# Side-chain replacements in an antibody against a staphylococcal GRAM domain-containing protein

An arginine lies in a loop of the target, a GRAM domain-containing protein from Staphylococcus, and both chains of the starting antibody Fv converge on it. All structures and binding outcomes described here are computed, and none has been measured in an experiment.

Target sequence: MEITTNCSLKTFIYRRVSVPGSLTLTNHHLTFASFSLTNSPLNIQIPLEDIKKVKLKKGIFIKSLGIFYNNDWYVFKYFQDDNYNKIYNHLNQKQK

Starting design: VH: QVQLVQSGAEVKKPGASVKVSCKASGYNIKDREINWMRQAPGQGLEWMGWIHPQFNATTYADKFQGRVTFTLDTSISTAYMELSRLRSDDTAVYYCARAIPVHKYPVIDKWGQGTLVTVSS VL: DVVMTQSPLSLPVTLGQPASISCRSSQSLEGFDGKNLLHWYLQKPGQSPQLLIYLASNRAWGVPDRFSGSGSGTDFTLKISRVEAEDVGVYYCMQTYFDGDTFGQGTKLEIK

Co-folded model of the target and the binder:
């Protein structure tokens, strides 16, 4: 299984602003690859078993997917398609 | 003791550029982001953007995109803001400020003294 | 874009009386960990801004306890229990949750 969506990643440890890239869900990992920052710590691969919390926030015009991993919140937003829903639903089911 | 000391006041003509320096002391400039703000006479504070040396990354507020550039010279602990194609409504006091992590969130805690840039014919 | 709205914009206060300043955000500033990324600054006449309150309710080092911050989500308040002469200046709220940090318009506190 492979589900991909273009979005932006924000984490306060590394950056105050969102970095655009691609978010991909596979059977074992959630991977973010930035479009422009090839050697950044924001290029991450998160084992699904290491995800501690998953939340989806819906504002009026902004949907945010929060992933709690390694004692930090990784926030994905500005989704370019609806695949974020499929990613959220899969991750939320695994949290059970 | 943490200090941010900015370059002196400047008078510029419309269409020119200005480069404001911000020298950091009391901490390693490589470790913290630098934010830039401005304040027109009698007006409120306006965020212009930030630069983080460790991430080699910059963000510019939409209003200034294409006219402003932030740079660092870590060898002399100095940040720079350059604003081009100056207009009279760019007359303002320009501030640099650092942020520190508090519970992993950046919080602006120290400001430079400000640099007045006057744009007039 | 996130709009930060302060009220009042002008606040004349008698010495020794309380003061209250409101800051409203067009979108919630609450992060996934429940922290609100809203900060308060004071700019005294002729000075650079100084940090008063961070993360909605925490006093910065050296800030007197007559200053307190409260609120969550979209509505935040800065209170001064007893206004002193050194409290004169312009108070700004600032959000750092969304891309593009933004300030409120400022509230000018003056002694009547």
């Amino acid at each position: 299984m492979e589900i991909t969506t273009n979005c932006s990643l924000k984490t306060f440890i590394y950056r105050r602003v969102s970095v655009p890239g691609s978010l991909t869900l596979t059977n074992h990992h959630l991977t973010f690859a930035s479009f422009s920052l090839t050697n950044s710590p924001l290029n991450i691969q998160i084992p699904l078993e290491d995800i501690k919390k998953v939340k989806l926030k819906k504002g009026i015009f902004i949907k945010s997917l929060g992933i709690f991993y390694n004692n930090d919140w990784y926030v994905f937003k500005y989704f370019q398609d609806d695949n974020y829903n499929k990613i959220y639903n899969h991750l939320n089911q695994k949290q059970k | 003791q943490v200090q941010l000391v900015q370059s002196g006041a400047e008078v510029k003509k419309p269409g020119a550029s200005v480069k404001v320096s911000c020298k950091a002391s009391g901490y390693n400039i490589k470790d913290r982001e630098i934010n830039w703000m401005r304040q027109a006479p009698g007006q409120g504070l306006e965020w212009m953007g930030w630069i983080h040396p460790q991430f080699n990354a910059t963000t510019y507020a939409d209003k200034f995109q294409g006219r402003v550039t932030f740079t660092l010279d870590t060898s002399i602990s100095t940040a720079y803001m350059e604003l081009s194609r100056l207009r009279s409504d760019d007359t303002a006091v320009y501030y640099c400020a650092r942020a520190i992590p508090v519970h992993k969130y950046p919080v602006i805690d120290k400001w430079g003294q400000g640099t007045l840039v006057t744009v007039s014919s | 874009d996130v709009v930060m709205t302060q009220s009042p914009l002008s606040l004349p206060v008698t010495l020794g009386q309380p003061a209250s300043i409101s800051c409203r955000s067009s979108q919630s500033l609450e992060g996934f960990d429940g922290k609100n990324l809203l900060h308060w600054y004071l700019q005294k006449p002729g000075q650079s801004p100084q940090l008063l309150i961070y993360l909605a309710s925490n006093r910065a080092w050296g800030v007197p306890d007559r200053f307190s911050g409260s609120g969550s989500g979209t509505d935040f308040t800065l209170k001064i229990s007893r206004v002193e002469a050194e409290d004169v200046g312009v108070y700004y709220c600032m959000q750092t949750y969304f891309d593009g940090d933004t300030f409120g318009q400022g509230t000018k506190l003056e002694i009547k």

Antibody residues carry the prefix H: (heavy) or L: (light) and are numbered sequentially along each chain. Target residues have no prefix.

The arginine, Arg16, initially forms salt bridges with H:Glu33 and L:Asp101 and a hydrogen bond with H:Asn35. Heavy-chain loops cover the neighbouring Phe12, Ile13, Tyr14 and Val17, while L:Phe32 rests on the target's strands.

## H:lysine 104 to tryptophan, L:phenylalanine 32 to tyrosine

H:Lys104, in CDR-H3, grazes Phe12, Asn71 and Asp72. L:Phe32, in CDR-L1, lies across Lys55, Lys57, Ser64, Gly66, Trp73 and Val75. Replacing both is expected to hurt. The variant cannot be placed reliably, so contacts offer no explanation.

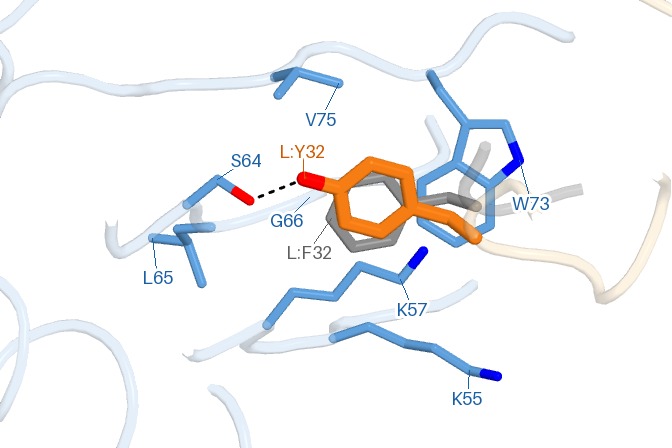
L:Phenylalanine 32 to tyrosine near Lys55, Trp73 and Val75, with the old side chain gray, the new orange and target residues blue. The close-ups each come from a single predicted structure, whose polar contacts are dashed; the text goes by what most predictions agree on, which may be fewer bonds.

## H:lysine 104 to isoleucine, L:aspartate 99 to tryptophan

The lightly engaged H:Lys104 now changes alongside L:Asp99 of CDR-L3, which pairs with Lys10 and hydrogen bonds to Ser18. This is predicted to weaken binding. No dependable pose emerges, although tryptophan could not retain the salt bridge.

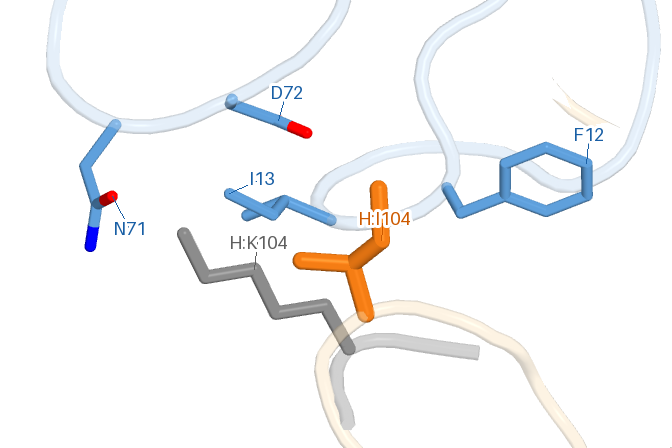
H:Lysine 104 to isoleucine, superimposed near Phe12 and Asp72.

## H:threonine 58 to glutamate, H:tyrosine 105 to glutamate

H:Thr58, in CDR-H2, has no lasting target contact, while H:Tyr105, in CDR-H3, leans against Phe12. The two glutamates are expected to enhance affinity greatly, and this variant becomes the best design so far.

H:Glu105 forms a salt bridge with Arg15, and the antibody shifts. H:Glu33 and H:His52 engage Tyr14, while L:Gly31 loses a backbone hydrogen bond to Lys57. Charge pairing with Arg15 plausibly encourages this arrangement. H:Glu58 makes no steady contact, but its contribution cannot be separated out.

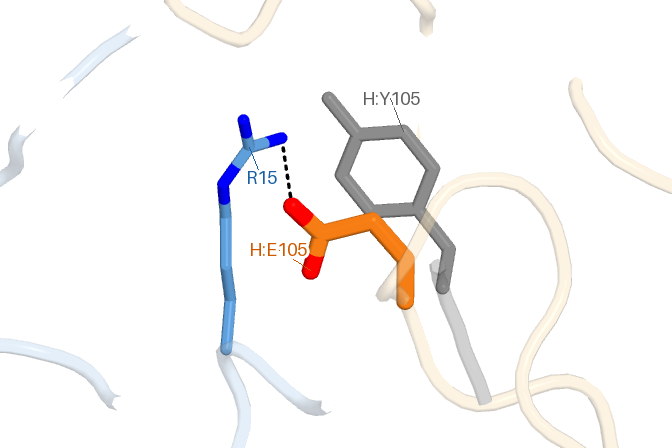
H:Tyrosine 105 to glutamate, superimposed beside Arg15.

## L:glycine 31 to proline, L:aspartate 99 to glutamate

In the shifted pose, L:Gly31 of CDR-L1 brushes Lys57, and L:Asp99 pairs with Lys77 and hydrogen bonds to Tyr78. The replacements are predicted to be damaging. L:Glu99 keeps Tyr78 but loses the salt bridge, suggesting that the acid's length matters. Proline adds no contact and may constrain the loop.

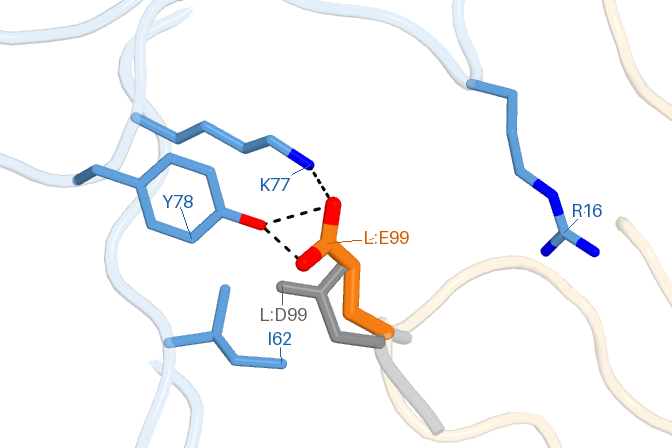
L:Aspartate 99 to glutamate beside Lys77 and Tyr78.

## H:asparagine 35 to phenylalanine, H:proline 101 to glycine

H:Asn35, in CDR-H1, hydrogen bonds to Arg16, and H:Pro101, in CDR-H3, sits against Tyr14. This variant is expected to reduce affinity sharply. Both new residues only skim those partners, and H:Glu33 loses its salt bridge to Arg16. A bulky nonpolar ring probably disturbs the arginine's polar surroundings, while glycine offers Tyr14 little surface.

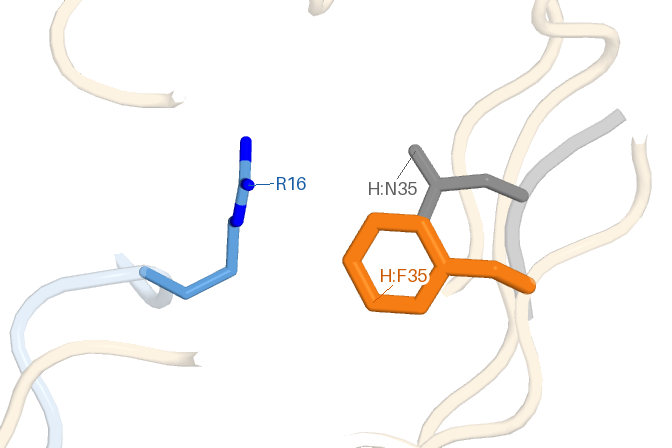
H:Asparagine 35 to phenylalanine beside Arg16.

## H:glutamate 33 to leucine, L:glycine 31 to tryptophan

H:Glu33, in CDR-H1, holds both Tyr14 and Arg16, whereas L:Gly31 scarcely reaches Lys57. The pair is expected to hurt badly. Leucine finds no steady partner, and the pose moves. L:Trp31 gains contact with Lys10, Arg16 and Val75, but this apparently cannot offset the lost heavy-chain interactions.

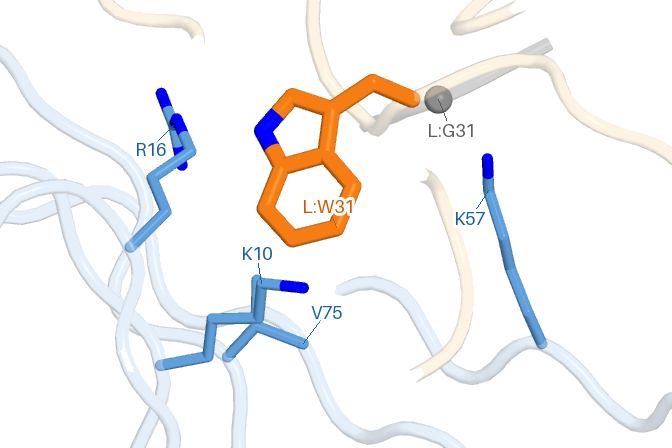
L:Glycine 31 to tryptophan among Lys10, Arg16, Lys57 and Val75.

## L:glycine 31 to alanine, L:phenylalanine 32 to leucine

Next to the marginal L:Gly31, L:Phe32 covers the strands and makes a backbone hydrogen bond to Trp73. Changing both is predicted to weaken binding. Alanine has no steady contact, and leucine keeps only Lys55, Ser64 and Val75. A broad ring seems to cover this surface better than a branched chain. The L:Asp99 salt bridge also disappears.

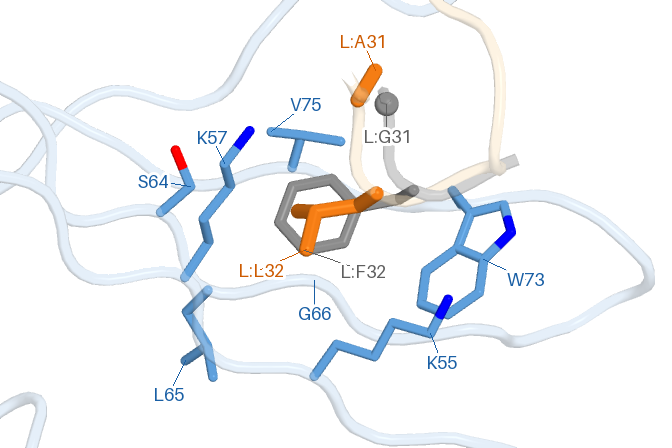
L:Phenylalanine 32 to leucine and L:glycine 31 to alanine near Lys55, Lys57 and Val75.

## H:histidine 52 to leucine, L:glutamate 30 to leucine

H:His52, in CDR-H2, rests on Tyr14, and L:Glu30, in CDR-L1, makes a backbone hydrogen bond to Lys57. The two leucines are expected to reduce affinity. Both interactions survive, so the contacts leave this result unexplained.

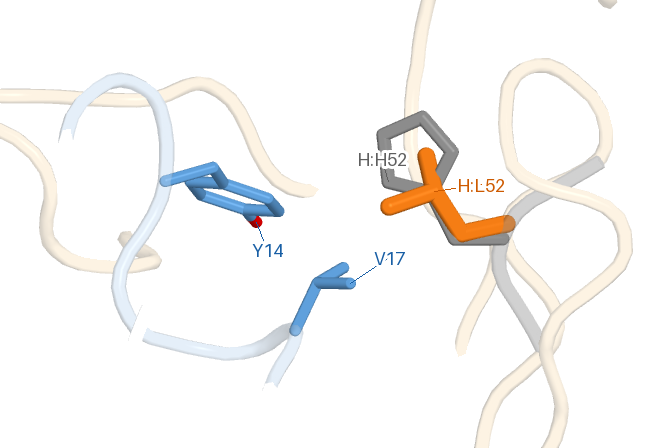
H:Histidine 52 to leucine near Tyr14 and Val17.

## H:tryptophan 50 to glutamine, H:lysine 104 to phenylalanine

H:Trp50, in CDR-H2, flanks Arg16. In the best design so far, H:Lys104 runs along Phe12, Ile13 and Arg15, hydrogen bonds to that loop's backbone and pairs with Asp72. Replacing them is predicted to be severely damaging. The resulting pose is uncertain, but phenylalanine lacks lysine's charge and glutamine lacks tryptophan's broad face, and either loss could matter.

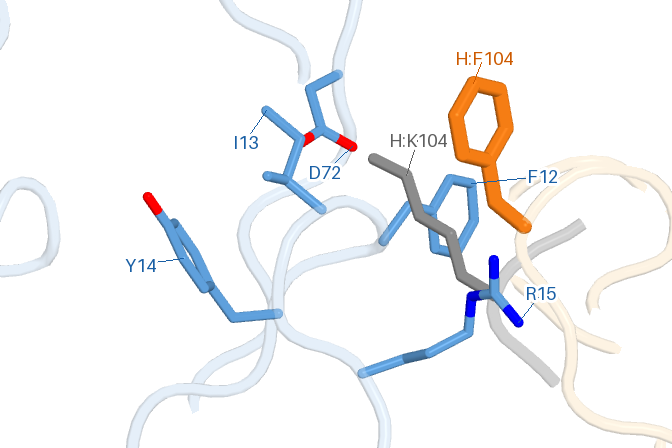
H:Lysine 104 to phenylalanine near Phe12, Arg15 and Asp72.

## H:histidine 52 to arginine, H:lysine 104 to tryptophan

H:His52 contacts Tyr14, while H:Lys104 links the same target loop to Asp72. This variant is predicted to weaken binding considerably. Without a trustworthy pose, the cause is conjectural: tryptophan cannot form the salt bridge, and arginine brings positive charge toward an already basic loop.

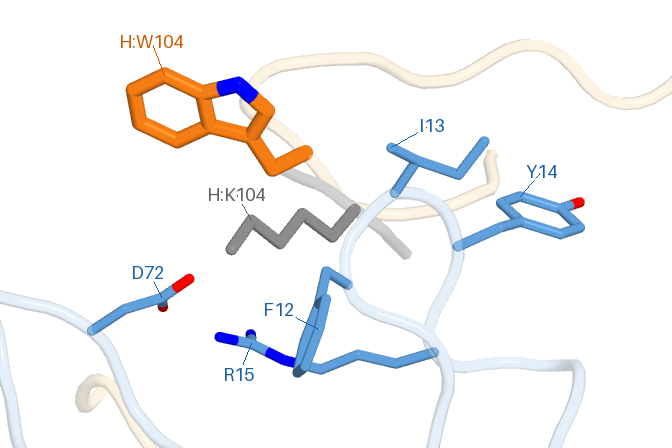
H:Lysine 104 to tryptophan, superimposed near Phe12, Arg15 and Asp72.

## H:glutamate 33 to alanine, L:phenylalanine 32 to glutamine

H:Glu33 bridges Tyr14 and Arg16, and L:Phe32 spans the strands. Their replacement is expected to hurt substantially. No reliable arrangement is found, perhaps because the acid and the aromatic ring vanish from separate parts of the interface at once.

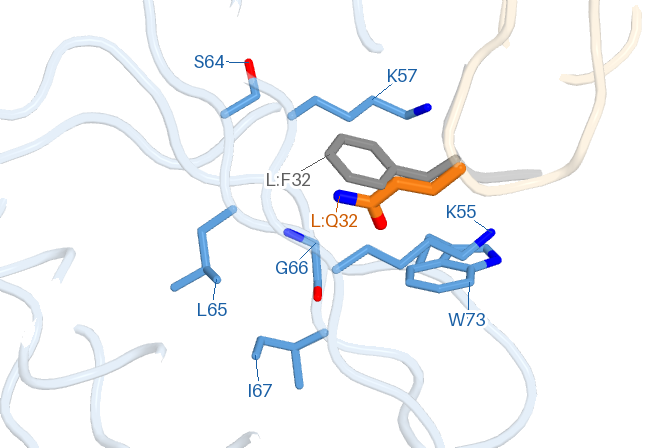
L:Phenylalanine 32 to glutamine, superimposed near Lys55, Lys57 and Trp73.

## H:phenylalanine 55 to tyrosine, L:phenylalanine 32 to lysine

H:Phe55, in CDR-H2, touches Ile13, Tyr14 and Val17, while the patch under L:Phe32 includes Lys55 and Lys57. The combination is expected to reduce affinity markedly. Its contacts cannot be assigned with confidence, although a lysine facing two target lysines is a plausible source of repulsion.

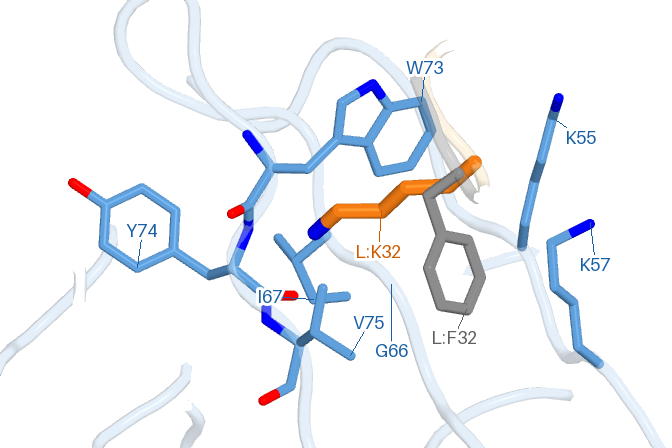
L:Phenylalanine 32 to lysine, superimposed near Lys55, Lys57 and Trp73.

## H:asparagine 35 to glutamate, H:tryptophan 50 to aspartate

Both original residues meet Arg16, one by a hydrogen bond and the other by packing. Two acids here are predicted to be highly damaging. H:Glu35 does gain a salt bridge to Arg16, but H:Asp50 hardly reaches it. H:Pro101 also leaves Tyr14, and H:Lys104 loses its hydrogen bond to Phe12. Additional charge pairing seems a poor substitute for close fit.

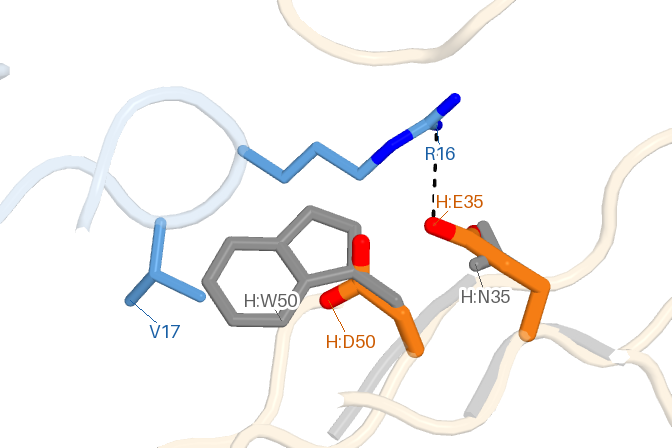
H:Tryptophan 50 to aspartate and H:asparagine 35 to glutamate, superimposed near Arg16 and Val17.

## H:glutamate 33 to valine, L:threonine 96 to glutamate

H:Glu33 engages Tyr14 and Arg16, while L:Thr96, in CDR-L3, only grazes the arginine. Moving the acid between chains in this way is predicted to weaken binding greatly. In a shifted pose, valine retains only packing against Tyr14. L:Glu96 makes a backbone hydrogen bond to Lys10 and touches Arg16 without a salt bridge, suggesting that the acid's placement matters.

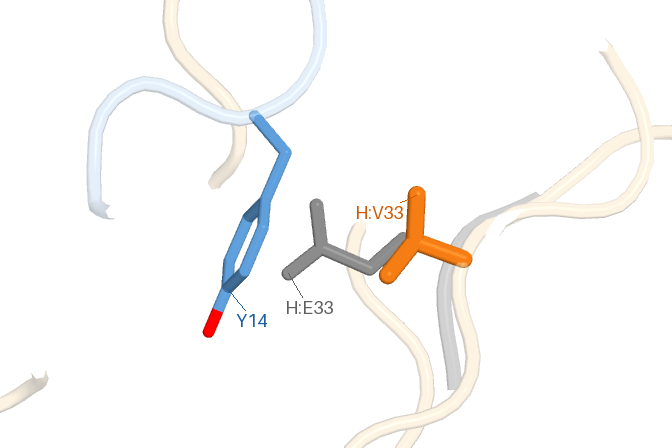
H:Glutamate 33 to valine, superimposed beside Tyr14.

## H:phenylalanine 55 to tyrosine, L:glycine 31 to aspartate

H:Phe55 lies against Ile13, Tyr14 and Val17, and L:Gly31 has only glancing contact with Lys57. These replacements are expected to help, and both are carried forward in the best design so far.

H:Tyr55 keeps Tyr14 and Val17, while L:Asp31 lightly touches Arg15 and Lys57. L:Asp99 gains Ile62, but H:Glu105 loses its salt bridge, and like charges approach each other (L:Asp33 with Asp72, L:Lys35 with Arg15). Aspartate may suit its basic surroundings, though these mixed changes do not clearly explain the gain.

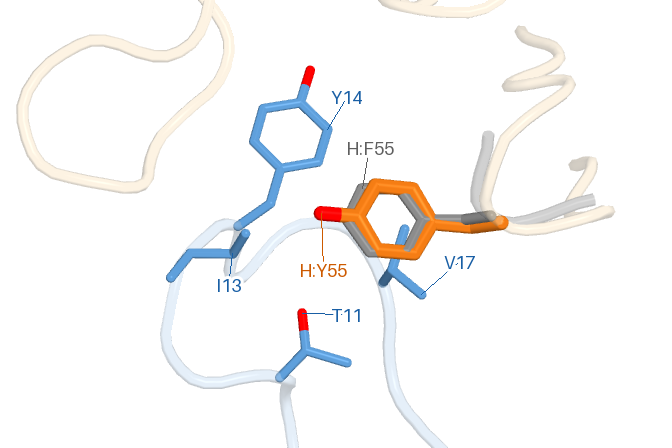
H:Phenylalanine 55 to tyrosine near Ile13, Tyr14 and Val17.

## H:lysine 104 to methionine, L:phenylalanine 32 to valine

H:Lys104 still bonds to Asp72 and the Phe12 backbone, and L:Phe32 still covers the strands. The variant is expected to reduce affinity steeply. Methionine stays against Phe12 and Arg15 but loses both of those bonds, presumably for want of an amino group. Valine misses Lys57 and Trp73, and H:Asn35 releases Arg16. A new salt bridge from L:Asp31 to Lys77 apparently does not compensate.

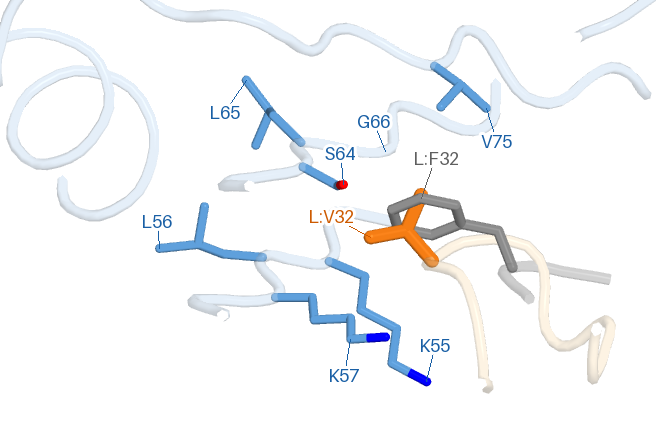
L:Phenylalanine 32 to valine near Lys55, Ser64, Gly66 and Val75.

## H:glutamate 33 to glutamine, L:phenylalanine 32 to threonine

The acid that holds Tyr14 and Arg16 becomes a neutral amide, and the ring on the strands becomes a small polar group. This is predicted to be very damaging. The pose is unresolved, so the lost charge and the lost aromatic surface remain possible causes.

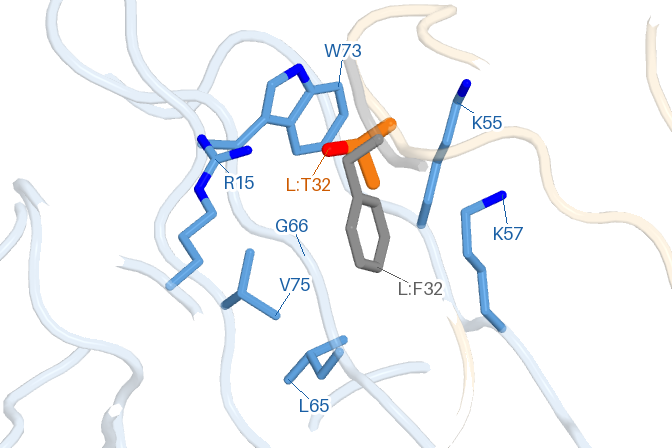
L:Phenylalanine 32 to threonine, superimposed near Lys55, Trp73 and Val75.

## H:asparagine 35 to aspartate, L:tyrosine 97 to valine

H:Asn35 hydrogen bonds to Arg16, and L:Tyr97, in CDR-L3, brushes Lys57. The pair is predicted to weaken binding severely. H:Asp35 forms a salt bridge with Arg16, and valine grazes Lys10 and Lys77. The antibody shifts, however, and Tyr14 loses its hydrogen bond with H:Glu33 and its contact with H:His52. As with glutamate here, the new salt bridge may come at the expense of the surrounding fit.

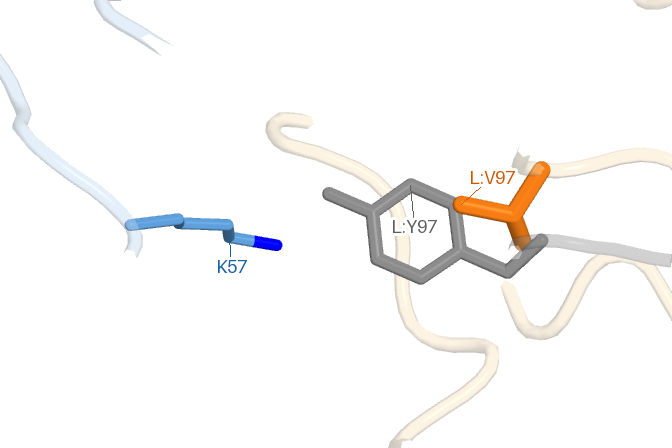
L:Tyrosine 97 to valine beside Lys57.

## The final design and what the target favors

The best design overall combines H:threonine 58 to glutamate, H:tyrosine 105 to glutamate, H:phenylalanine 55 to tyrosine and L:glycine 31 to aspartate. Together they are predicted to strengthen binding greatly over the start, with moderate confidence in the modelled interface.

Final design: VH: QVQLVQSGAEVKKPGASVKVSCKASGYNIKDREINWMRQAPGQGLEWMGWIHPQYNAETYADKFQGRVTFTLDTSISTAYMELSRLRSDDTAVYYCARAIPVHKEPVIDKWGQGTLVTVSS VL: DVVMTQSPLSLPVTLGQPASISCRSSQSLEDFDGKNLLHWYLQKPGQSPQLLIYLASNRAWGVPDRFSGSGSGTDFTLKISRVEAEDVGVYYCMQTYFDGDTFGQGTKLEIK

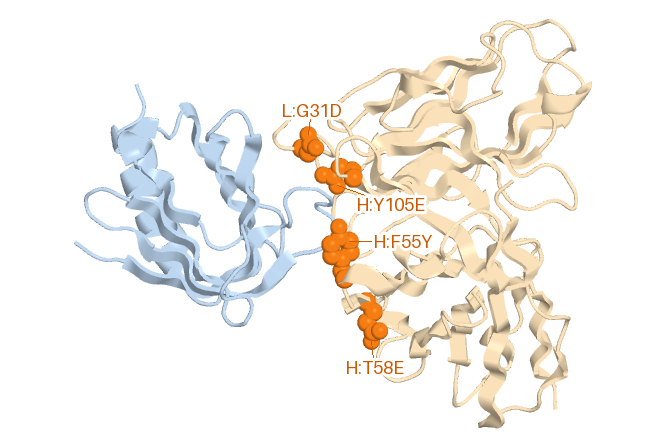
The final complex, with the target pale blue, the antibody pale orange and side chains that differ from the start as orange spheres.

Because replacements come in pairs, preferences at single positions are inferences. Around Arg16, the predictions favor the acids H:Glu33 and L:Asp101 (the latter never varied), a neutral amide at H:Asn35 and a broad aromatic face at H:Trp50. Tyr14 is best served by its hydrogen bond to H:Glu33 and the surrounding rings of H:His52, H:Tyr55 and H:Pro101. H:Lys104 offers the length and charge to reach both the loop backbone and Asp72, and acids appear welcome near Arg15, at H:Glu105 and L:Asp31.

In the light chain, the predictions also favor the flat, nonpolar ring of L:Phe32 on the strands and the short acid L:Asp99 beside Lys77 and Tyr78. They disfavor neutralizing H:Glu33, making H:Lys104 hydrophobic, making L:Phe32 smaller or more polar, and putting a ring or another acid in place of H:Asn35.